User: What chemical problem does this site on the phosphopantetheine-binding protein from Sphingobacterium sp. ML3W pose for a nanobody?

Target sequence: MPDPDEGLLGTGTEYVGARNAVESLLVLIWEEVLGRSGIGIHDNFFDLGGNSLKAMELSLLVRKKIDAKIDLRKLFLHADIESLAAEIDHALWFGKADNVKTDDENKTYISV

Starting nanobody: EVQLVESGGGLVQAGGSLRLSCVASGIWNQHFYGAWYRQPPGNERDWVATIINLAMPYADSVKGRFTVSRDNAKNTLYLQMNSLEPEDTATYYCWDLQTTIWGQGTLVTVSS

The predicted pose of the binder on its target:
């Protein structure tokens, strides 16, 4: 394995790999957009060479692959995979609840 | 309405192999993005593997032993599990990334 101590000293960020399906997707997308490997969920997009053009590319890939809209403003505020995945999970959960109406008579929306 | 049904679980000896299937019922688009999770007895549900397009990221604990694949014509996601260990004992669930729907689970017991 490459030396993780070098990464800690250089960035102050310990490598942590993906812990769920959304995080694993974001790692793959970031690796593609940034042309890098070994991206951890605590790494900062912009510290890894991200910029506004690459952020737009990232948001387009996320929308294409998981049908989730990323607010680019939130990417600049929460520039790591862990935070972005949490926002996506939250949007998918509440978006699904808003869309669902099928089972029981008039008790199908939860977000109201 | 989409439902996911896992099958293929059972009792297997350590070192053995088992193949799980996850079949979607209902309308399922060909952009099948899926994941396998597992819940060991008395523990939380853990991510195992994701398949998205041609990428197949795996949790570190299963890399090299488990392979995820899909058959779009059959709307089926597979998990091939080799070199099974007692620690792999769990209920295995499939999860559809786009609908966030879970399957009902299939129990895998690995005996020593």
């Amino acid at each position: 394995m490459p030396d993780p101590d070098e990464g800690l000293l250089g960035t102050g960020t310990e490598y942590v790999g993906a812990r769920n399906a959304v995080e694993s997707l974001l790692v793959l997308i970031w690796e593609e957009v940034l042309g890098r490997s070994g991206i951890g969920i605590h790494d900062n997009f912009f510290d890894l060479g991200g910029n506004s053009l690459k952020a737009m590319e990232l948001s387009l890939l996320v929308r294409k692959k998981i049908d989730a809209k990323i607010d680019l403003r939130k990417l600049f505020l929460h520039a790591d995979i862990e935070s972005l995945a949490a926002e996506i999970d939250h949007a998918l959960w509440f978006g699904k609840a808003d869309n669902v109406k099928t089972d029981d008579e008039n008790k199908t929306y939860i977000s109201v | 309405e989409v439902q996911l049904v896992e099958s293929g679980g059972g009792l297997v000896q350590a070192g053995g192999s088992l193949r799980l299937s996850c079949v979607a019922s209902g309308i399922w688009n060909q952009h099948f993005y899926g994941a396998w999770y597992r819940q060991p007895p008395g523990n939380e549900r853990d991510w195992v593997a994701t398949i998205i397009n041609l990428a197949m990221p795996y949790a570190d604990s299963v890399k090299g032993r488990f392979t995820v694949s899909r058959d779009n014509a059959k709307n089926t996601l597979y998990l091939q599990m080799n070199s099974l260990e007692p620690e792999d004992t769990a209920t295995y669930y499939c999860w559809d990334l786009q609908t966030t729907i879970w399957g009902q689970g299939t129990l895998v017991t690995v005996s020593s």

Reply: The site is largely helical and mixes nonpolar with charged side chains, so a binder has to bury greasy surface without stranding charges away from water. All structures and outcomes here are computed estimates, and none has been measured. The starting nanobody has no reliably placed complex, and it serves as the first running best. Numbering runs sequentially along each chain, without an antibody scheme.

User: What does N53Y in the nanobody's CDR2 do?

Reply: It is predicted to be deleterious. A small amide becomes a bulky aromatic ring, but neither version docks convincingly, so contacts cannot say why.

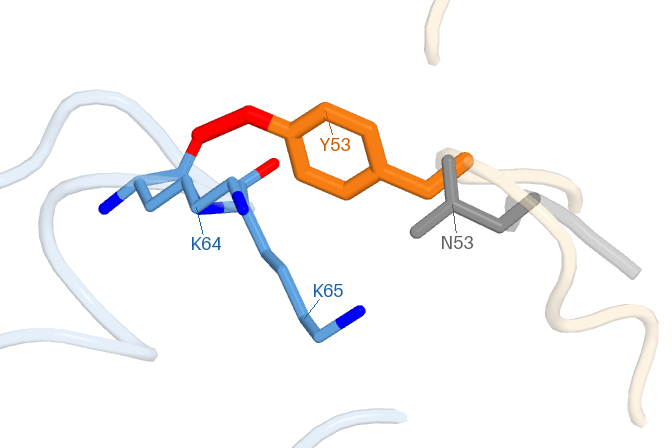
N53Y near target K64 and K65, with the old side chain gray, the new one orange and target residues blue, as in every close-up. The close-ups each come from a single predicted structure, whose polar contacts are dashed; the text follows the consensus of the predictions, so the two can differ.

User: And Y33D in CDR1 with W95L in CDR3?

Reply: The prediction for this pair is deleterious. Both edits remove aromatic surface, though without a trustworthy pose neither can be singled out.

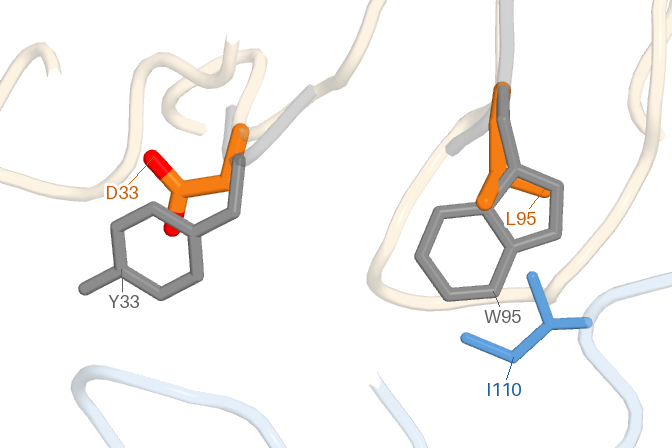
Y33D and W95L with target I110, the old binder overlaid on the new pose.

User: How about Y33L with I52R in CDR2?

Reply: Together they are predicted to be deleterious. One swaps a ring for a branched chain and the other charges a nonpolar position; the docking stays uncertain.

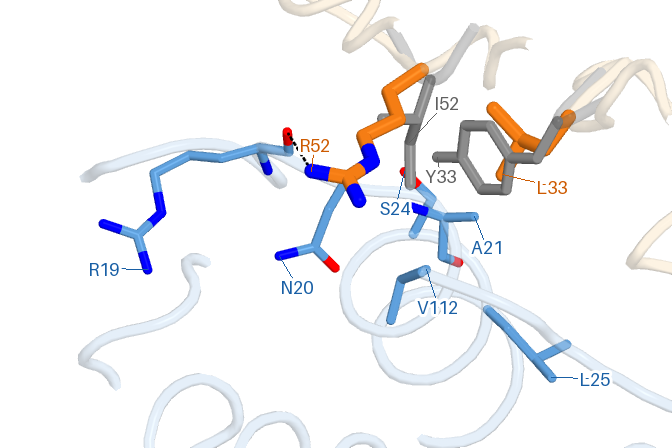
Y33L and I52R with target A21, S24 and L25, the old binder overlaid on the new pose.

User: What comes of A55V in CDR2?

Reply: This edit is predicted to be neutral. The slightly larger side chain leaves the placement unresolved, and it is not kept.

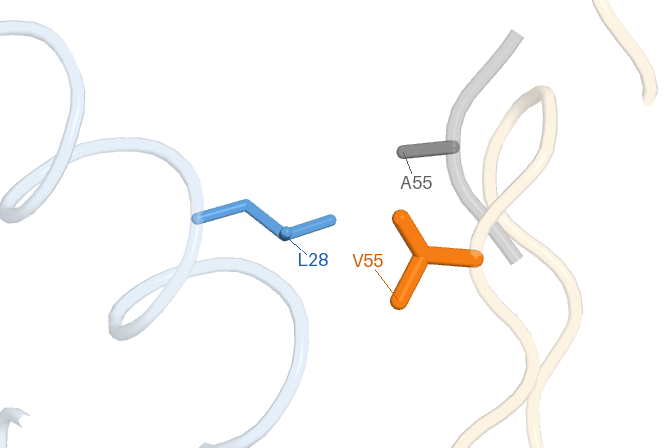
A55V beside target L28.

User: What about Y33L with A35D, both in CDR1?

Reply: A deleterious effect is predicted. Aspartate would be costly to bury, but there is no dependable model to show whether that happens.

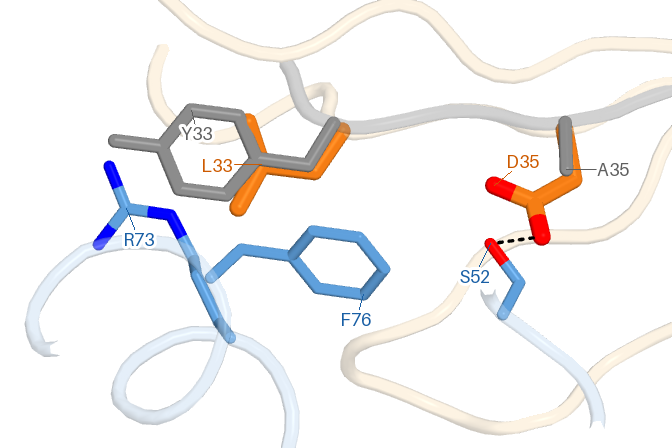
Y33L and A35D with target S52, R73 and F76, the old binder overlaid on the new pose.

User: And Y33W with T50V in CDR2?

Reply: This design is predicted to be deleterious too. It enlarges a ring and removes the threonine's hydroxyl, with no credible contacts to interpret.

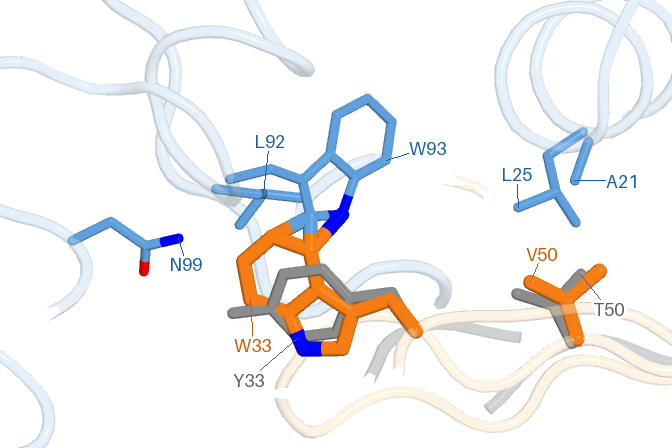
Y33W and T50V with target A21, L25 and W93, the old binder overlaid on the new pose.

User: How does I52L fare with L97R in CDR3?

Reply: The combination is predicted to be deleterious, for reasons the unsettled pose cannot reveal. The starting nanobody remains the running best.

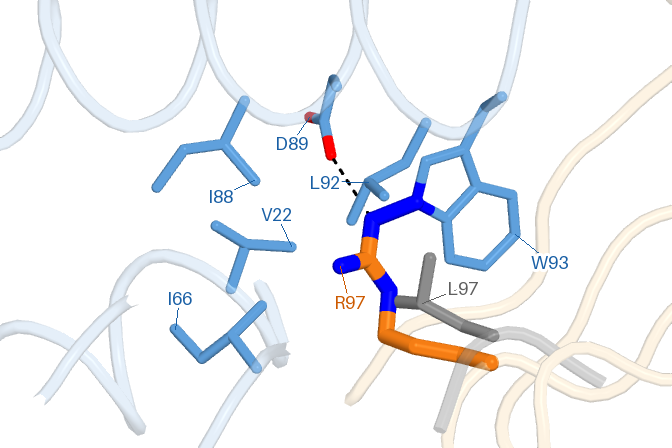
L97R near target V22, I66 and W93, the old binder overlaid on the new pose.

User: What happens with Y33F and N53D?

Reply: They are predicted to be beneficial, and both enter the running best. The nanobody now has a credible pose, in which its D53 forms a salt bridge with target K65 and its F33 grazes the same lysine. Unlike asparagine, aspartate offers a complementary charge, which plausibly helps fix the orientation. The loss of the tyrosine hydroxyl may also contribute, since the edits come together.

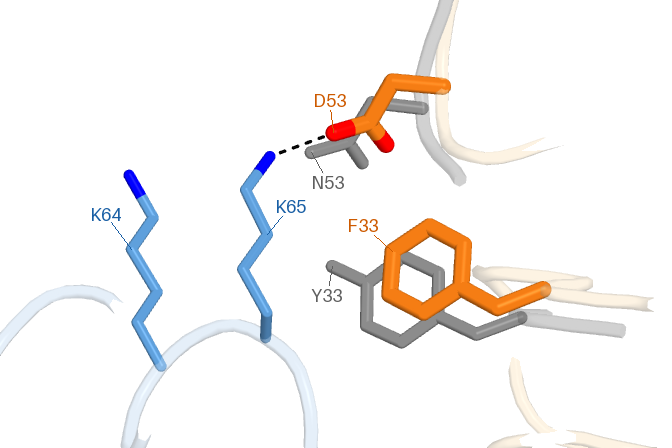
Y33F and N53D with target K64 and K65.

User: What does D53Y do to that design?

Reply: On its own, it is predicted to be deleterious. The salt bridge to target K65 goes, and so does the well-defined pose. Tyrosine has now fared worse than both asparagine and aspartate, suggesting that its bulk may matter as well as the missing charge.

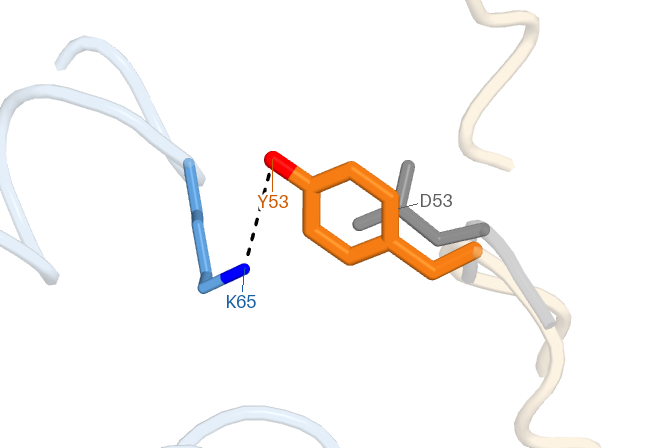
D53Y beside target K65.

User: And T50E with L97Y?

Reply: These are predicted to be strongly deleterious. In the running best, binder T50 hydrogen-bonds to target S24 and binder L97 rests against target I66; afterward, no reliable pose remains. A longer, charged glutamate may not fit where threonine does, or tyrosine may crowd the leucine's place.

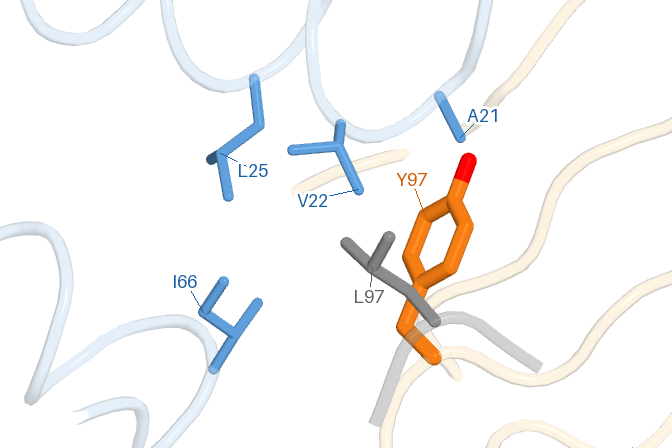
L97Y with target A21, V22, L25 and I66, the variant overlaid on the earlier design's pose.

User: What about A55G with Q98K in CDR3?

Reply: The predicted effect is beneficial, and both edits carry forward. Binder A55 lies against target L28, whereas glycine only brushes it. Binder Q98 skims target K65, while the lysine also reaches lightly to I66 and D67. The pose shifts, bringing binder L54 against target L28 and K65. Glycine may let the loop settle, and lysine may suit the acidic D67, but their contributions cannot be separated.

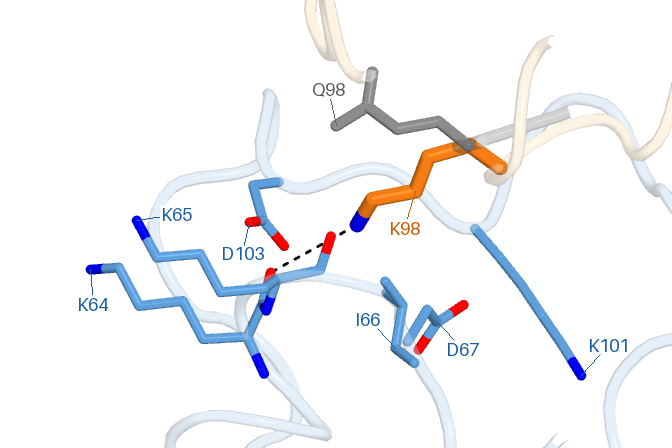
Q98K with target K65, I66 and D67, the old binder overlaid on the new pose.

User: How does I52Q compare?

Reply: It comes out neutral in the predictions, so isoleucine stays. Binder I52 contacts target L25. In a shifted pose, glutamine keeps that contact, leans on target K65 and hydrogen-bonds to its backbone. The new bond perhaps just repays the cost of taking an amide out of water.

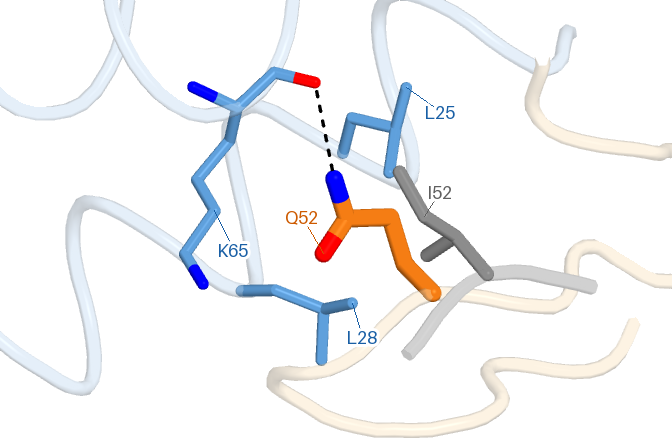
I52Q with target L25, L28 and K65.

User: What do G55L and K98E do?

Reply: This pair is predicted to be strongly deleterious. Light contacts from binder G55 to target L28, and from binder K98 to target K65, I66 and D67, give way to an uncertain placement. Glutamate could repel D67, and leucine could obstruct the loop's approach.

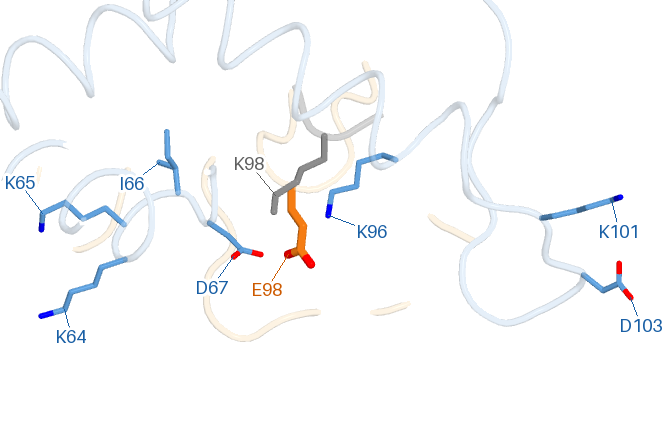
K98E with target K65, I66 and D67.

User: And D53P with G55I?

Reply: A strongly deleterious outcome is predicted, with no dependable pose. Proline cannot make the salt bridge to target K65, and isoleucine adds bulk where glycine only grazes target L28. Both also restrict the CDR2 backbone, so either could be responsible.

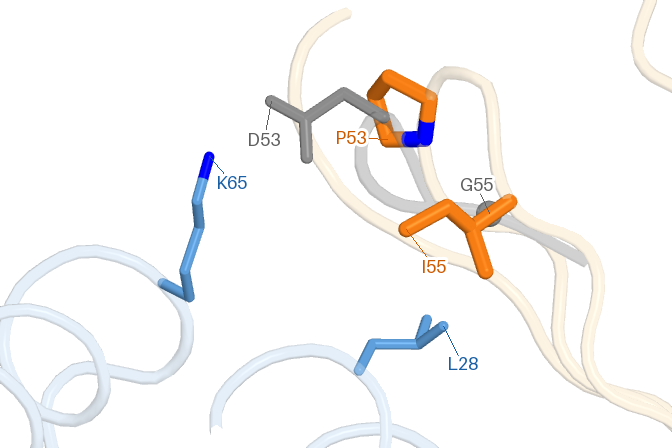
D53P and G55I with target L28 and K65, the variant overlaid on the earlier design's pose.

User: What is the effect of A35F?

Reply: The edit is predicted to be beneficial and joins the running best. Alanine hardly reaches target A21, while phenylalanine sits against both A21 and L25, probably filling spare room over nonpolar surface. As the pose adjusts, binder I52 meets target L28 and binder K98 forms a salt bridge with target D67, although binder W47 loses its contact with A21.

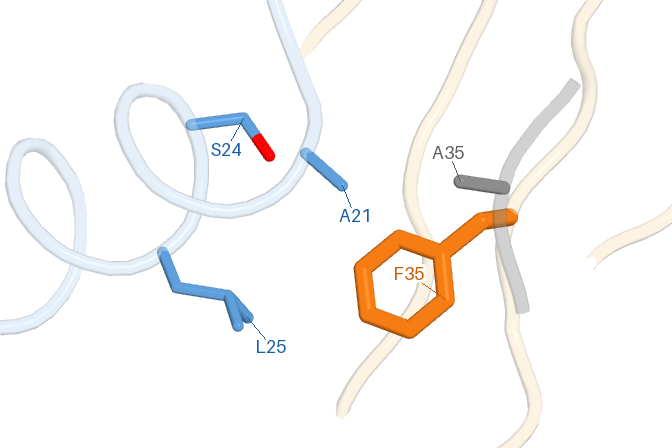
A35F with target A21, S24 and L25.

User: What about G55R?

Reply: Arginine here is predicted to be strongly deleterious. It makes fuller contact with target L28 than glycine does and adds a salt bridge to target E31. However, the pose moves: binder I52 loses L28, and binder L54 loses L28 and I29, while binder W47 regains A21. The likely lesson is that a new charge pair can cost more in its neighbors' nonpolar packing than it contributes.

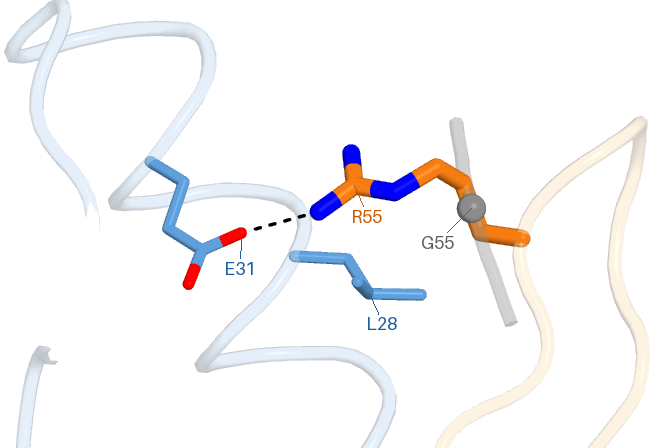
G55R with target L28 and E31.

User: And P57L in CDR2?

Reply: The prediction is beneficial, so this becomes the running best. Proline lies against target S24 and L28; leucine keeps both and extends to V27, while binder T50 also settles against S24. The salt bridge from binder K98 to target D67 disappears, suggesting that broader coverage of the helix, perhaps helped by a freer backbone, outweighs it.

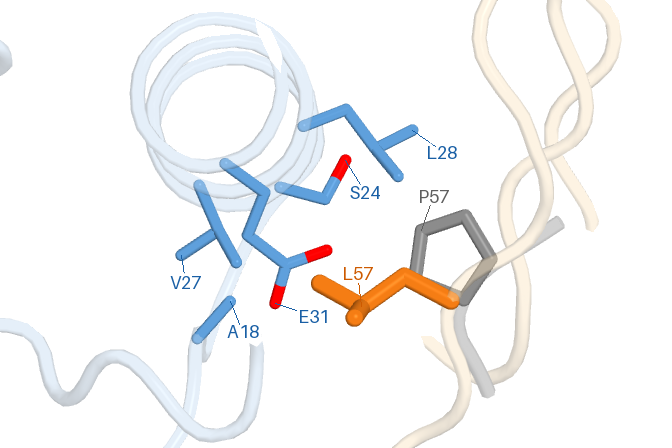
P57L with target S24, V27 and L28.

User: Which design is best overall?

Reply: It is this last one, carrying Y33F, A35F, N53D, A55G, P57L and Q98K. It is predicted to be far better than the start, with a confidently modelled interface.

Final nanobody: EVQLVESGGGLVQAGGSLRLSCVASGIWNQHFFGFWYRQPPGNERDWVATIIDLGMLYADSVKGRFTVSRDNAKNTLYLQMNSLEPEDTATYYCWDLKTTIWGQGTLVTVSS

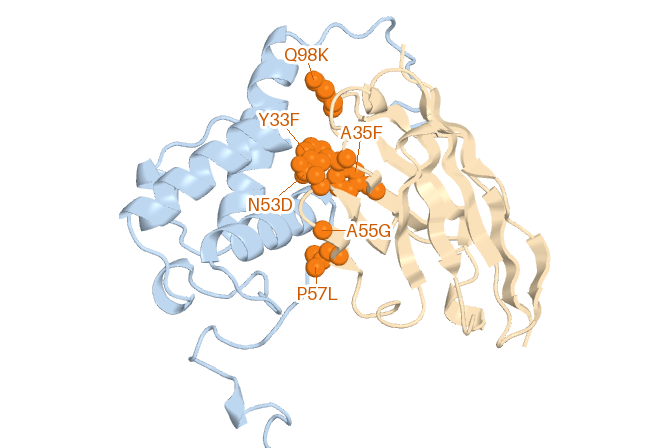
The whole final complex, with the target pale blue, the binder pale orange and side chains that differ from the start as orange spheres.

User: So what does this target want from a binder?

Reply: The predictions favor nonpolar coverage of the target helix that runs through A21, S24, L25, V27 and L28. On the binder, that means an aromatic F35 over A21 and L25, and a leucine at 57 over S24, V27 and L28. Binder I52 covers L25 and L28, though glutamine is tolerated there, and binder L54 meets target I29, E32 and K65. Among polar contacts, the models favor an acidic D53 facing target K65 and retain binder T50's hydrogen bond to target S24.

Other contacts complete the interface without being tested singly. In the binder's framework, Y37 hydrogen-bonds to the backbone of target A21, and W47 lies along target A18, R19, N20 and S24. In CDR3, W95 contacts target A21, T100 meets target W93, and K98 makes a backbone hydrogen bond with target K96.

The predictions argue against tyrosine at binder position 53 and for keeping 55 small: valine is neutral there before a pose emerges, but arginine does badly, as do leucine and isoleucine in paired edits. Glutamate at binder positions 50 or 98 is suspect, though seen only in pairs. Above all, they disfavor gaining a salt bridge at the expense of the nonpolar packing around target L28.